Mutating a nanobody against a DPANN response regulator

Our target is a response regulator from the DPANN group: MEKKDNQQDNKNTFKKEGKAKTAAKKTVLIIEDQDAIAEAERIILQDQYNVHLASDGLEGLKKVRAIRPDAVVLDIMMPHVDGFEVCKQIREDPSLNHVKIVMVTSKNREHDEQKGMGIGADDYIMKPFEPVELLHVLQQMLG

Our starting binder is this nanobody, numbered sequentially along its chain: QVQLQESGGGLVQAGGSLRLSCAASGNISNLGPMGWYRQAPGKEREFVAAITLRGRTWYADSVKGRFTISRDNAKNTVYLQMNSLKPEDTAVYYCASGGIRYWGQGTQVTVSS

Structure prediction before any mutation:
């Protein structure tokens, strides 16, 4: 007597799209100079968002203007053009006023958070963070 | 497309308290973070406090410990409780939303003495 209803046919049954999965993916640009961190962030986000990467602030600014993403995940501590300067330039461009900006920084830097909020960042995450925190922040900003 | 309406300003003696409110209407899905900025005569507008949808808060150093920002997401309203007011807090206070893309018309706070 076989039992079954197995789940083997479930081993990878592609689930019909919840609408959250395939219907209208928002675009996120990650601006992060450490490749391993950028790749980890992309892996966290790639199932829910169309993800692009930039490895420094100048590339980030060029890509934000070209892609016009829905959100930017922006590391503060980058050489040469830091995340504050990137955030400032995005907010100085009226055509990018829709872009949501979450800034990412290391530990207990309250003055950096205040500065970011004062120049128009939408939220702030402190490293190290759990994957669900980044997803939660983006879901709250983008819906 | 978002409308912001401040209320609660007025004249108060130094050491007193006021509570400002900012009610948002219109396309509220775009509210995002909300905050308060102020502008005294002859000065540039400066940041006072901000709060995100998830409730994280930031304050300018000059108001920490005296001002408290809060929000009621069900009413789309943000509040600024201002205690221990000083003459230096005299300014027009503006509500902002959407990463500073939407602004109210401002409410005057005047602290005498």
């Amino acid at each position: 007597m076989e039992k079954k209803d197995n789940q083997q046919d479930n081993k990878n049954t592609f689930k019909k799209e919840g609408k959250a999965k395939t219907a209208a993916k928002k675009t996120v640009l990650i601006i992060e100079d450490q490749d391993a961190i950028a790749e980890a962030e992309r892996i966290i986000l790639q199932d829910q968002y169309n993800v692009h990467l930039a490895s420094d602030g100048l590339e980030g600014l060029k890509k934000v203007r070209a892609i016009r993403p829905d959100a930017v995940v922006l590391d503060i501590m980058m050489p040469h053009v830091d995340g504050f300067e990137v955030c400032k330039q995005i907010r100085e461009d009226p055509s990018l006023n829709h872009v949501k900006i979450v800034m990412v920084t290391s530990k207990n830097r309250e003055h950096d958070e205040q500065k970011g909020m004062g120049i128009g960042a939408d939220d702030y995450i402190m490293k190290p963070f759990e994957p669900v925190e980044l997803l939660h922040v983006l879901q709250q900003m983008l819906g | 497309q978002v409308q912001l309406q401040e209320s609660g300003g007025g004249l108060v003696q130094a050491g007193g308290s006021l509570r400002l409110s900012c009610a948002a209407s219109g396309n509220i899905s775009n509210l995002g973070p909300m905050g308060w900025y102020r502008q005294a005569p002859g000065k540039e507008r400066e940041f006072v406090a901000a709060i995100t949808l998830r409730g994280r808060t930031w304050y300018a150093d000059s108001v920490k410990g005296r001002f408290t920002i809060s929000r009621d997401n069900a009413k789309n309203t943000v509040y600024l409780q201002m205690n221990s007011l000083k003459p230096e807090d005299t300014a027009v206070y503006y509500c902002a939303s959407g990463g500073i893309r939407y602004w109210g018309q401002g409410t005057q706070v005047t602290v005498s003495s």

Every structure and effect here is a computer prediction, judged where the proteins meet, rather than a measurement.

We begin with Arg101→Ala in the binder's CDR3, which is predicted to diminish binding. Neither version docks convincingly, so contacts cannot tell us why. The starting design stays as the baseline, our best design so far.

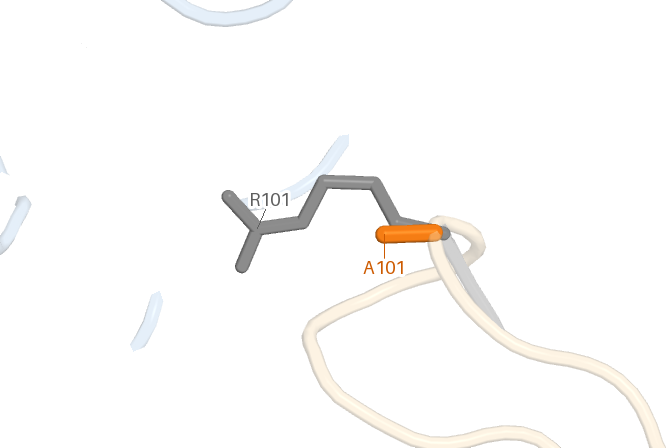
Arg101→Ala, with the old binder laid onto the new pose: old side chains are gray, new ones orange, and target residues blue, though none is near enough here. Throughout, dashed lines are the polar contacts of just the one model drawn; some don't hold up in repeat predictions, and the text doesn't count them.

Next comes Arg54→Lys/Tyr59→Asp in CDR2, and predicted binding falls. The pair shortens a positive side chain and trades a ring for an acid, but without a reliable placement we cannot say what hurts.

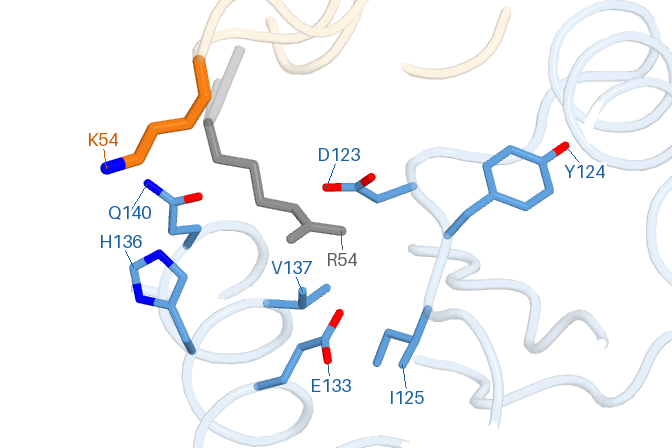
Arg54→Lys, with the target's Asp123, Val137 and Gln140.

Leu53→Ile/Gly98→Ile is also expected to diminish binding. It puts β-branched side chains into CDR2 and CDR3, and the docking remains too uncertain to interpret.

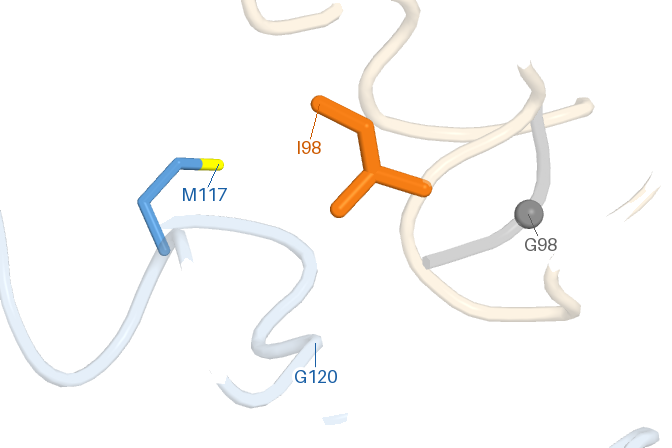
Gly98→Ile near the target's Met117 and Gly120, with the old binder laid onto the new pose.

With Arg101→Leu, modelled binding drops again. Like alanine, leucine removes a positive charge from CDR3 without settling where the binder sits.

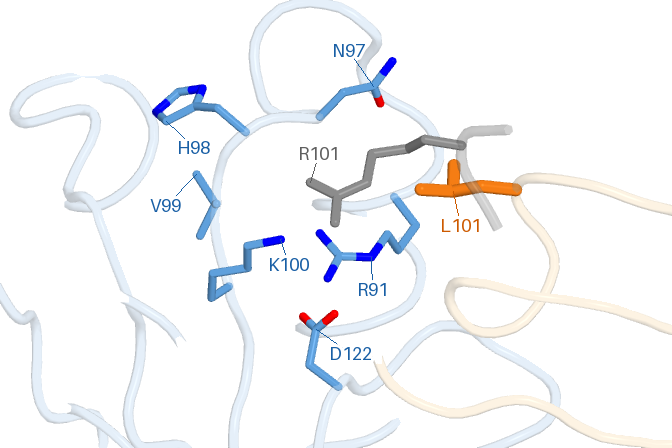
Arg101→Leu, with the target's Arg91, Asn97, Lys100 and Asp122.

Now take Thr52→Asn in CDR2, which is predicted to boost binding. A credible complex appears, in which Asn52 hydrogen-bonds to the target's Asp123. Asparagine's amide reaches farther than threonine's hydroxyl, which may bring a donor within range of that acid. This becomes the baseline.

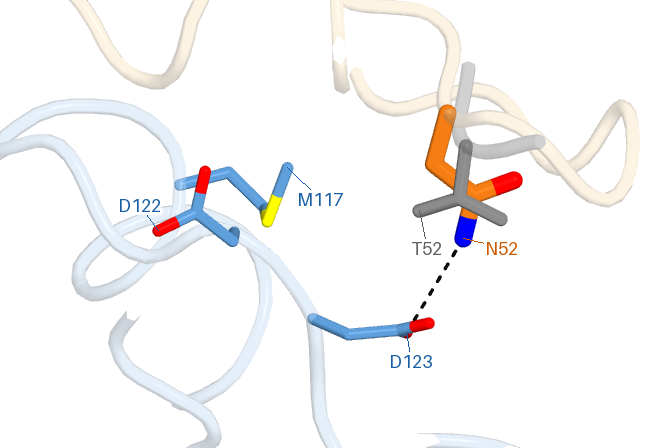
Thr52→Asn, with the target's Met117, Asp122 and Asp123.

Asn52→Arg/Gly99→Ala sharply diminishes predicted binding. The baseline has Asn52 bonded to the target's Asp123, and the backbone of Gly99, in CDR3, bonded to the target's Arg91. The variant can no longer be placed reliably. Either larger side chain might crowd its site, and this trial cannot separate them.

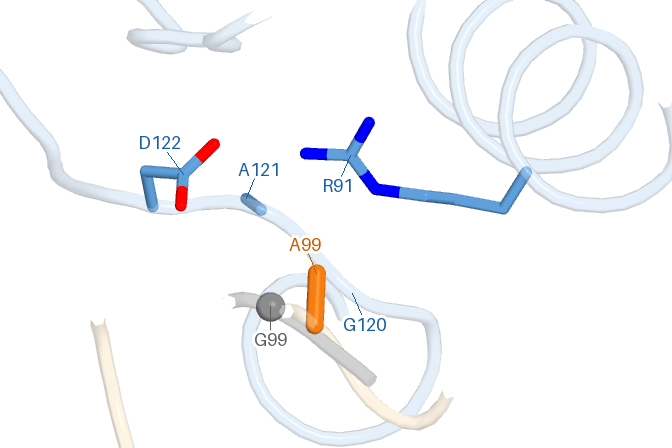
Gly99→Ala, with the target's Arg91, Gly120 and Asp122.

We return to Arg101→Ala, now with Asn52 present, and it is computed to diminish binding. Arg101 lies against the target's Arg91 and Lys100, both positive like itself, but it also forms a salt bridge with Asp122 and a hydrogen bond to the backbone of Asn97. Alanine only rests against Asn97. The lost bonds seem to outweigh both the relief from repulsion and a new backbone hydrogen bond from the binder's Asn30 to Lys100.

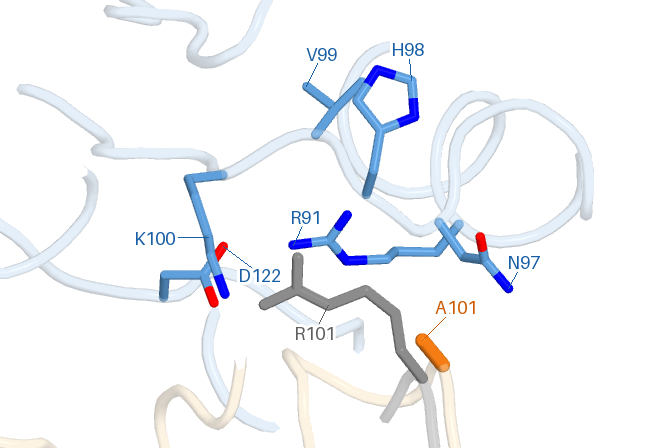
Arg101→Ala, with the target's Arg91, Asn97, Lys100 and Asp122.

For Gly99→Thr/Arg101→Leu, the prediction is diminished binding. Thr99 merely grazes the target's Arg91 and Gly120, without glycine's backbone bond. Leu101 touches the target's Asn97 but gives up arginine's polar contacts. The binder's framework residue Phe47 also loses contact with the target's Gly118, suggesting a shift beyond the loop.

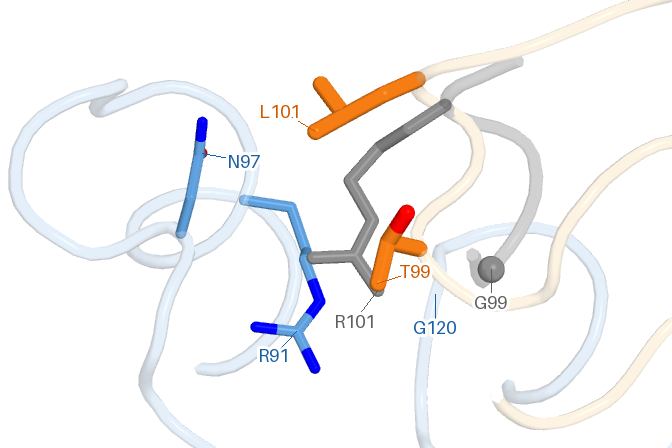
Gly99→Thr/Arg101→Leu near the target's Arg91, Asn97 and Gly120, with the old binder laid onto the new pose.

Gly99→Ile, on its own, is predicted to diminish binding greatly. Where glycine's backbone bonds to the target's Arg91, we now have no dependable docking. Every variant replacing Gly99 fares worse, so the loop may need glycine's small size or its unusual backbone angles.

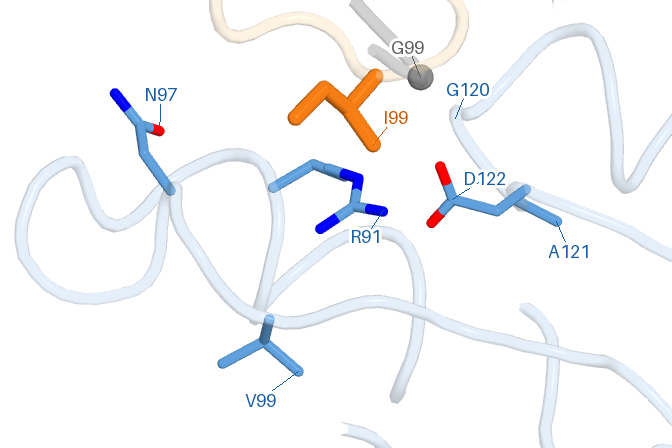
Gly99→Ile near the target's Arg91, Gly120 and Asp122, with the variant laid onto the earlier pose.

Our next trial, Gly32→Tyr/Arg101→Ala, boosts predicted binding. In CDR1, Tyr32 brushes the target's Asp122, where glycine has no lasting contact. Ala101 sheds arginine's bonds and its repulsion alike. Elsewhere, the binder's Asn30 and Tyr37 gain hydrogen bonds to the target's Lys100 and Gly118 backbone respectively, and the binder's Arg56 gains a salt bridge with Asp123.

Remember that the alanine alone loses on this same baseline. Adding tyrosine therefore makes the difference, perhaps by reseating the binder, although we cannot tell whether it needs the alanine. We carry both mutations forward.

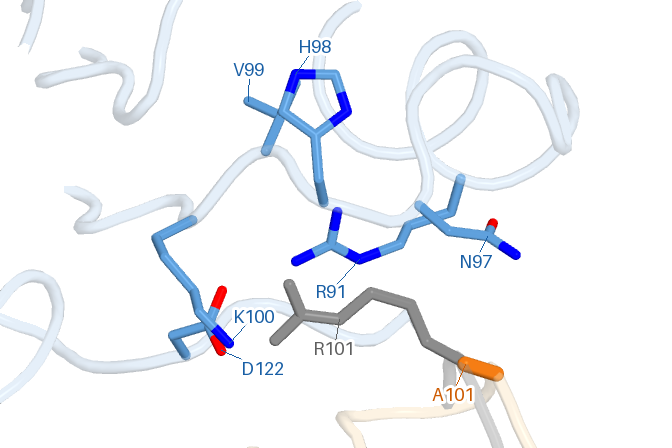
Arg101→Ala, with the target's Arg91, Asn97, Lys100 and Asp122.

Back in CDR2, Arg54→Gly/Tyr59→Gly is expected to diminish binding. Arg54 forms a salt bridge with the target's Asp123 and lies against Gln140, whereas glycine hardly reaches Gln140. Position 59 keeps its backbone bond to the target's Gln114. The missing salt bridge is a plausible cause, though the glycines might also loosen the loop.

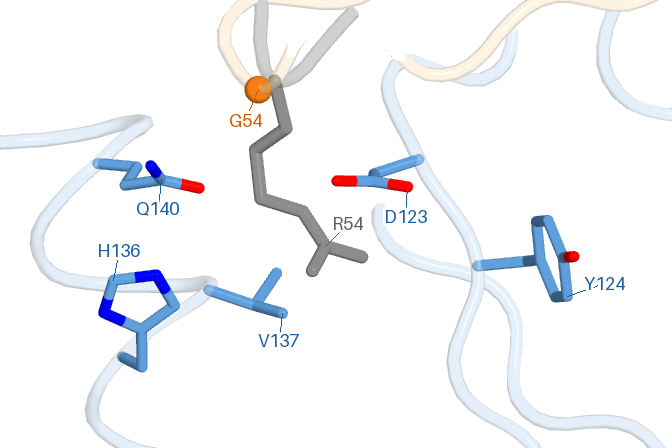
Arg54→Gly, with the target's Asp123, Val137 and Gln140.

Next door, Leu53→Thr brings a large drop in predicted binding. Both side chains sit against the target's Gln140, so the local contact does not explain it. Farther away, the binder's Asn30 and Tyr37 lose their hydrogen bonds to the target. Leucine's nonpolar bulk may help hold the binder in position.

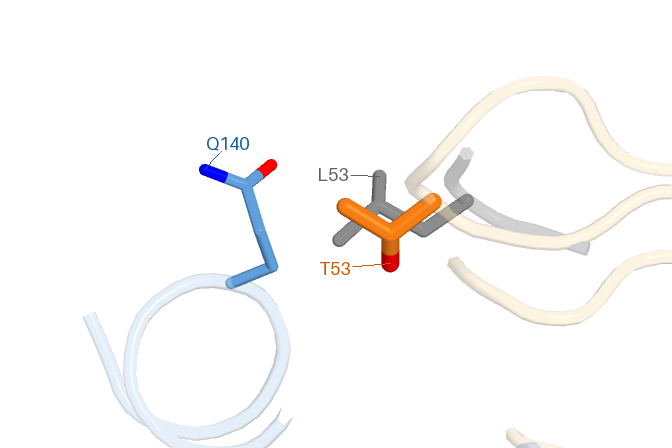
Leu53→Thr, with the target's Gln140.

Asn30→Pro, in CDR1, diminishes modelled binding. The hydrogen bond to the target's Lys100 gives way to a glancing touch. Proline has no polar side chain and restricts the backbone, and either could matter.

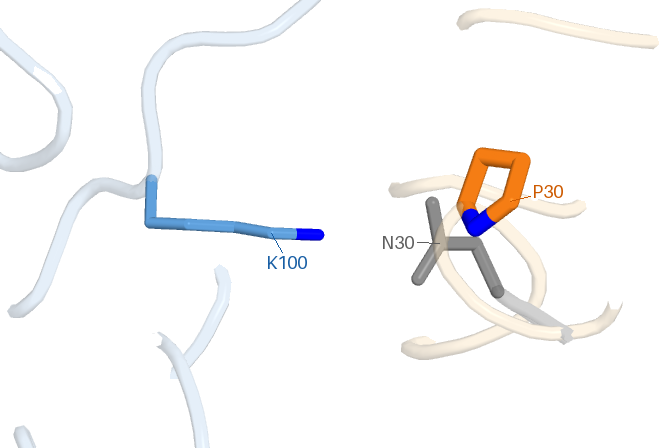
Asn30→Pro, with the target's Lys100.

In the same loop, Pro33→Arg is predicted to boost binding greatly. Proline nestles against the target's Met117 and Asp122. Arginine keeps those contacts and adds hydrogen bonds to the target's backbone at Met117 and Ala121. Its long side chain, tipped with donors, probably suits those carbonyl oxygens.

The binder's Tyr32 now settles against Asp122 and hydrogen-bonds to Asp123 on the target, while the backbone of the binder's Ser29 replaces Asn30 as the partner of Lys100. This is our new baseline.

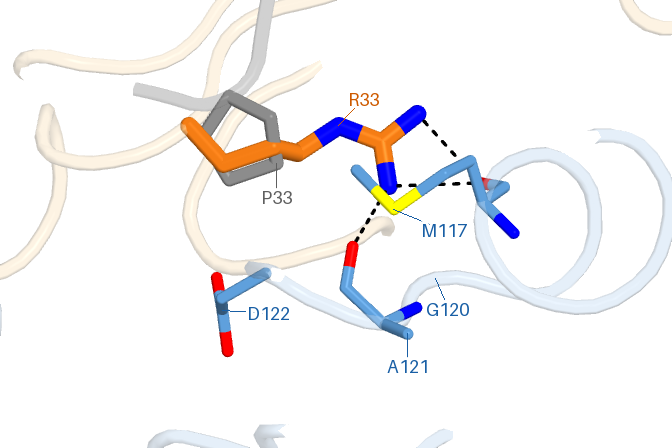
Pro33→Arg, with the target's Met117, Ala121 and Asp122.

Arg56→Lys/Ile100→Leu leaves predicted binding essentially unchanged. In CDR2, Arg56 forms salt bridges with the target's Glu113 and Asp123 and bonds to the backbone of Tyr124, while lysine only skims Asp123 and Tyr124. In CDR3, leucine keeps isoleucine's contacts with the target's Ile119 and Gly120 but not Arg91. The binder's Gly99 regains its backbone bond to Arg91, possibly offsetting the losses. We keep neither mutation.

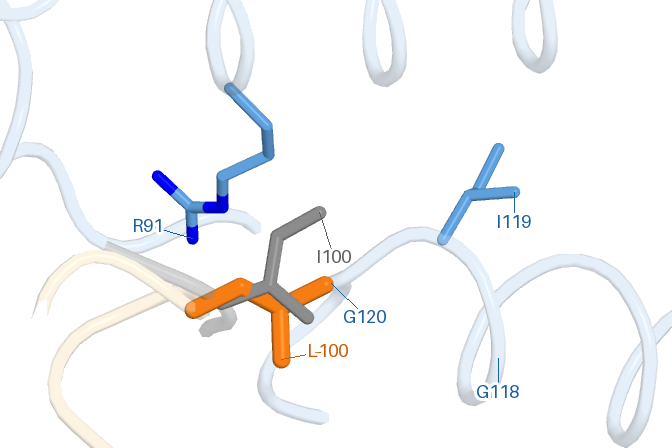
Ile100→Leu, with the target's Arg91, Ile119 and Gly120.

The best design overall carries Gly32→Tyr/Pro33→Arg/Thr52→Asn/Arg101→Ala, with a confidently modelled interface and far better predicted binding than the start: QVQLQESGGGLVQAGGSLRLSCAASGNISNLYRMGWYRQAPGKEREFVAAINLRGRTWYADSVKGRFTISRDNAKNTVYLQMNSLKPEDTAVYYCASGGIAYWGQGTQVTVSS

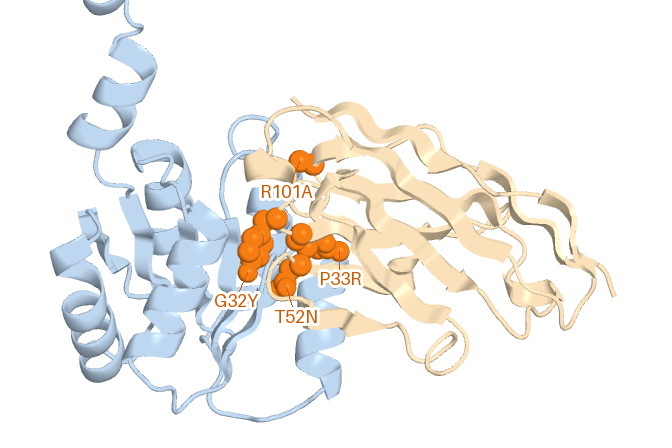
The whole final complex, with the target pale blue, the binder pale orange and side chains that differ from the start as orange spheres.

So what does this target want? The predictions favor hydrogen-bond donors and positive charge around its Asp122 and Asp123: asparagine at binder position 52, tyrosine at 32 together with alanine at 101, and arginine at 54. They strongly favor arginine at 33, reaching the target's backbone. The binder's Tyr37, Phe47 and Trp58 supply aromatic contacts along the target helix bearing Met117 and Gly118. Position 56 accepts a positive side chain and 100 a branched nonpolar one, with some latitude in both.

The predictions also favor keeping leucine at 53 and glycine at 99. They argue against proline at 30, against stripping 54 and 59 to glycine together, and against removing Arg101 in isolation.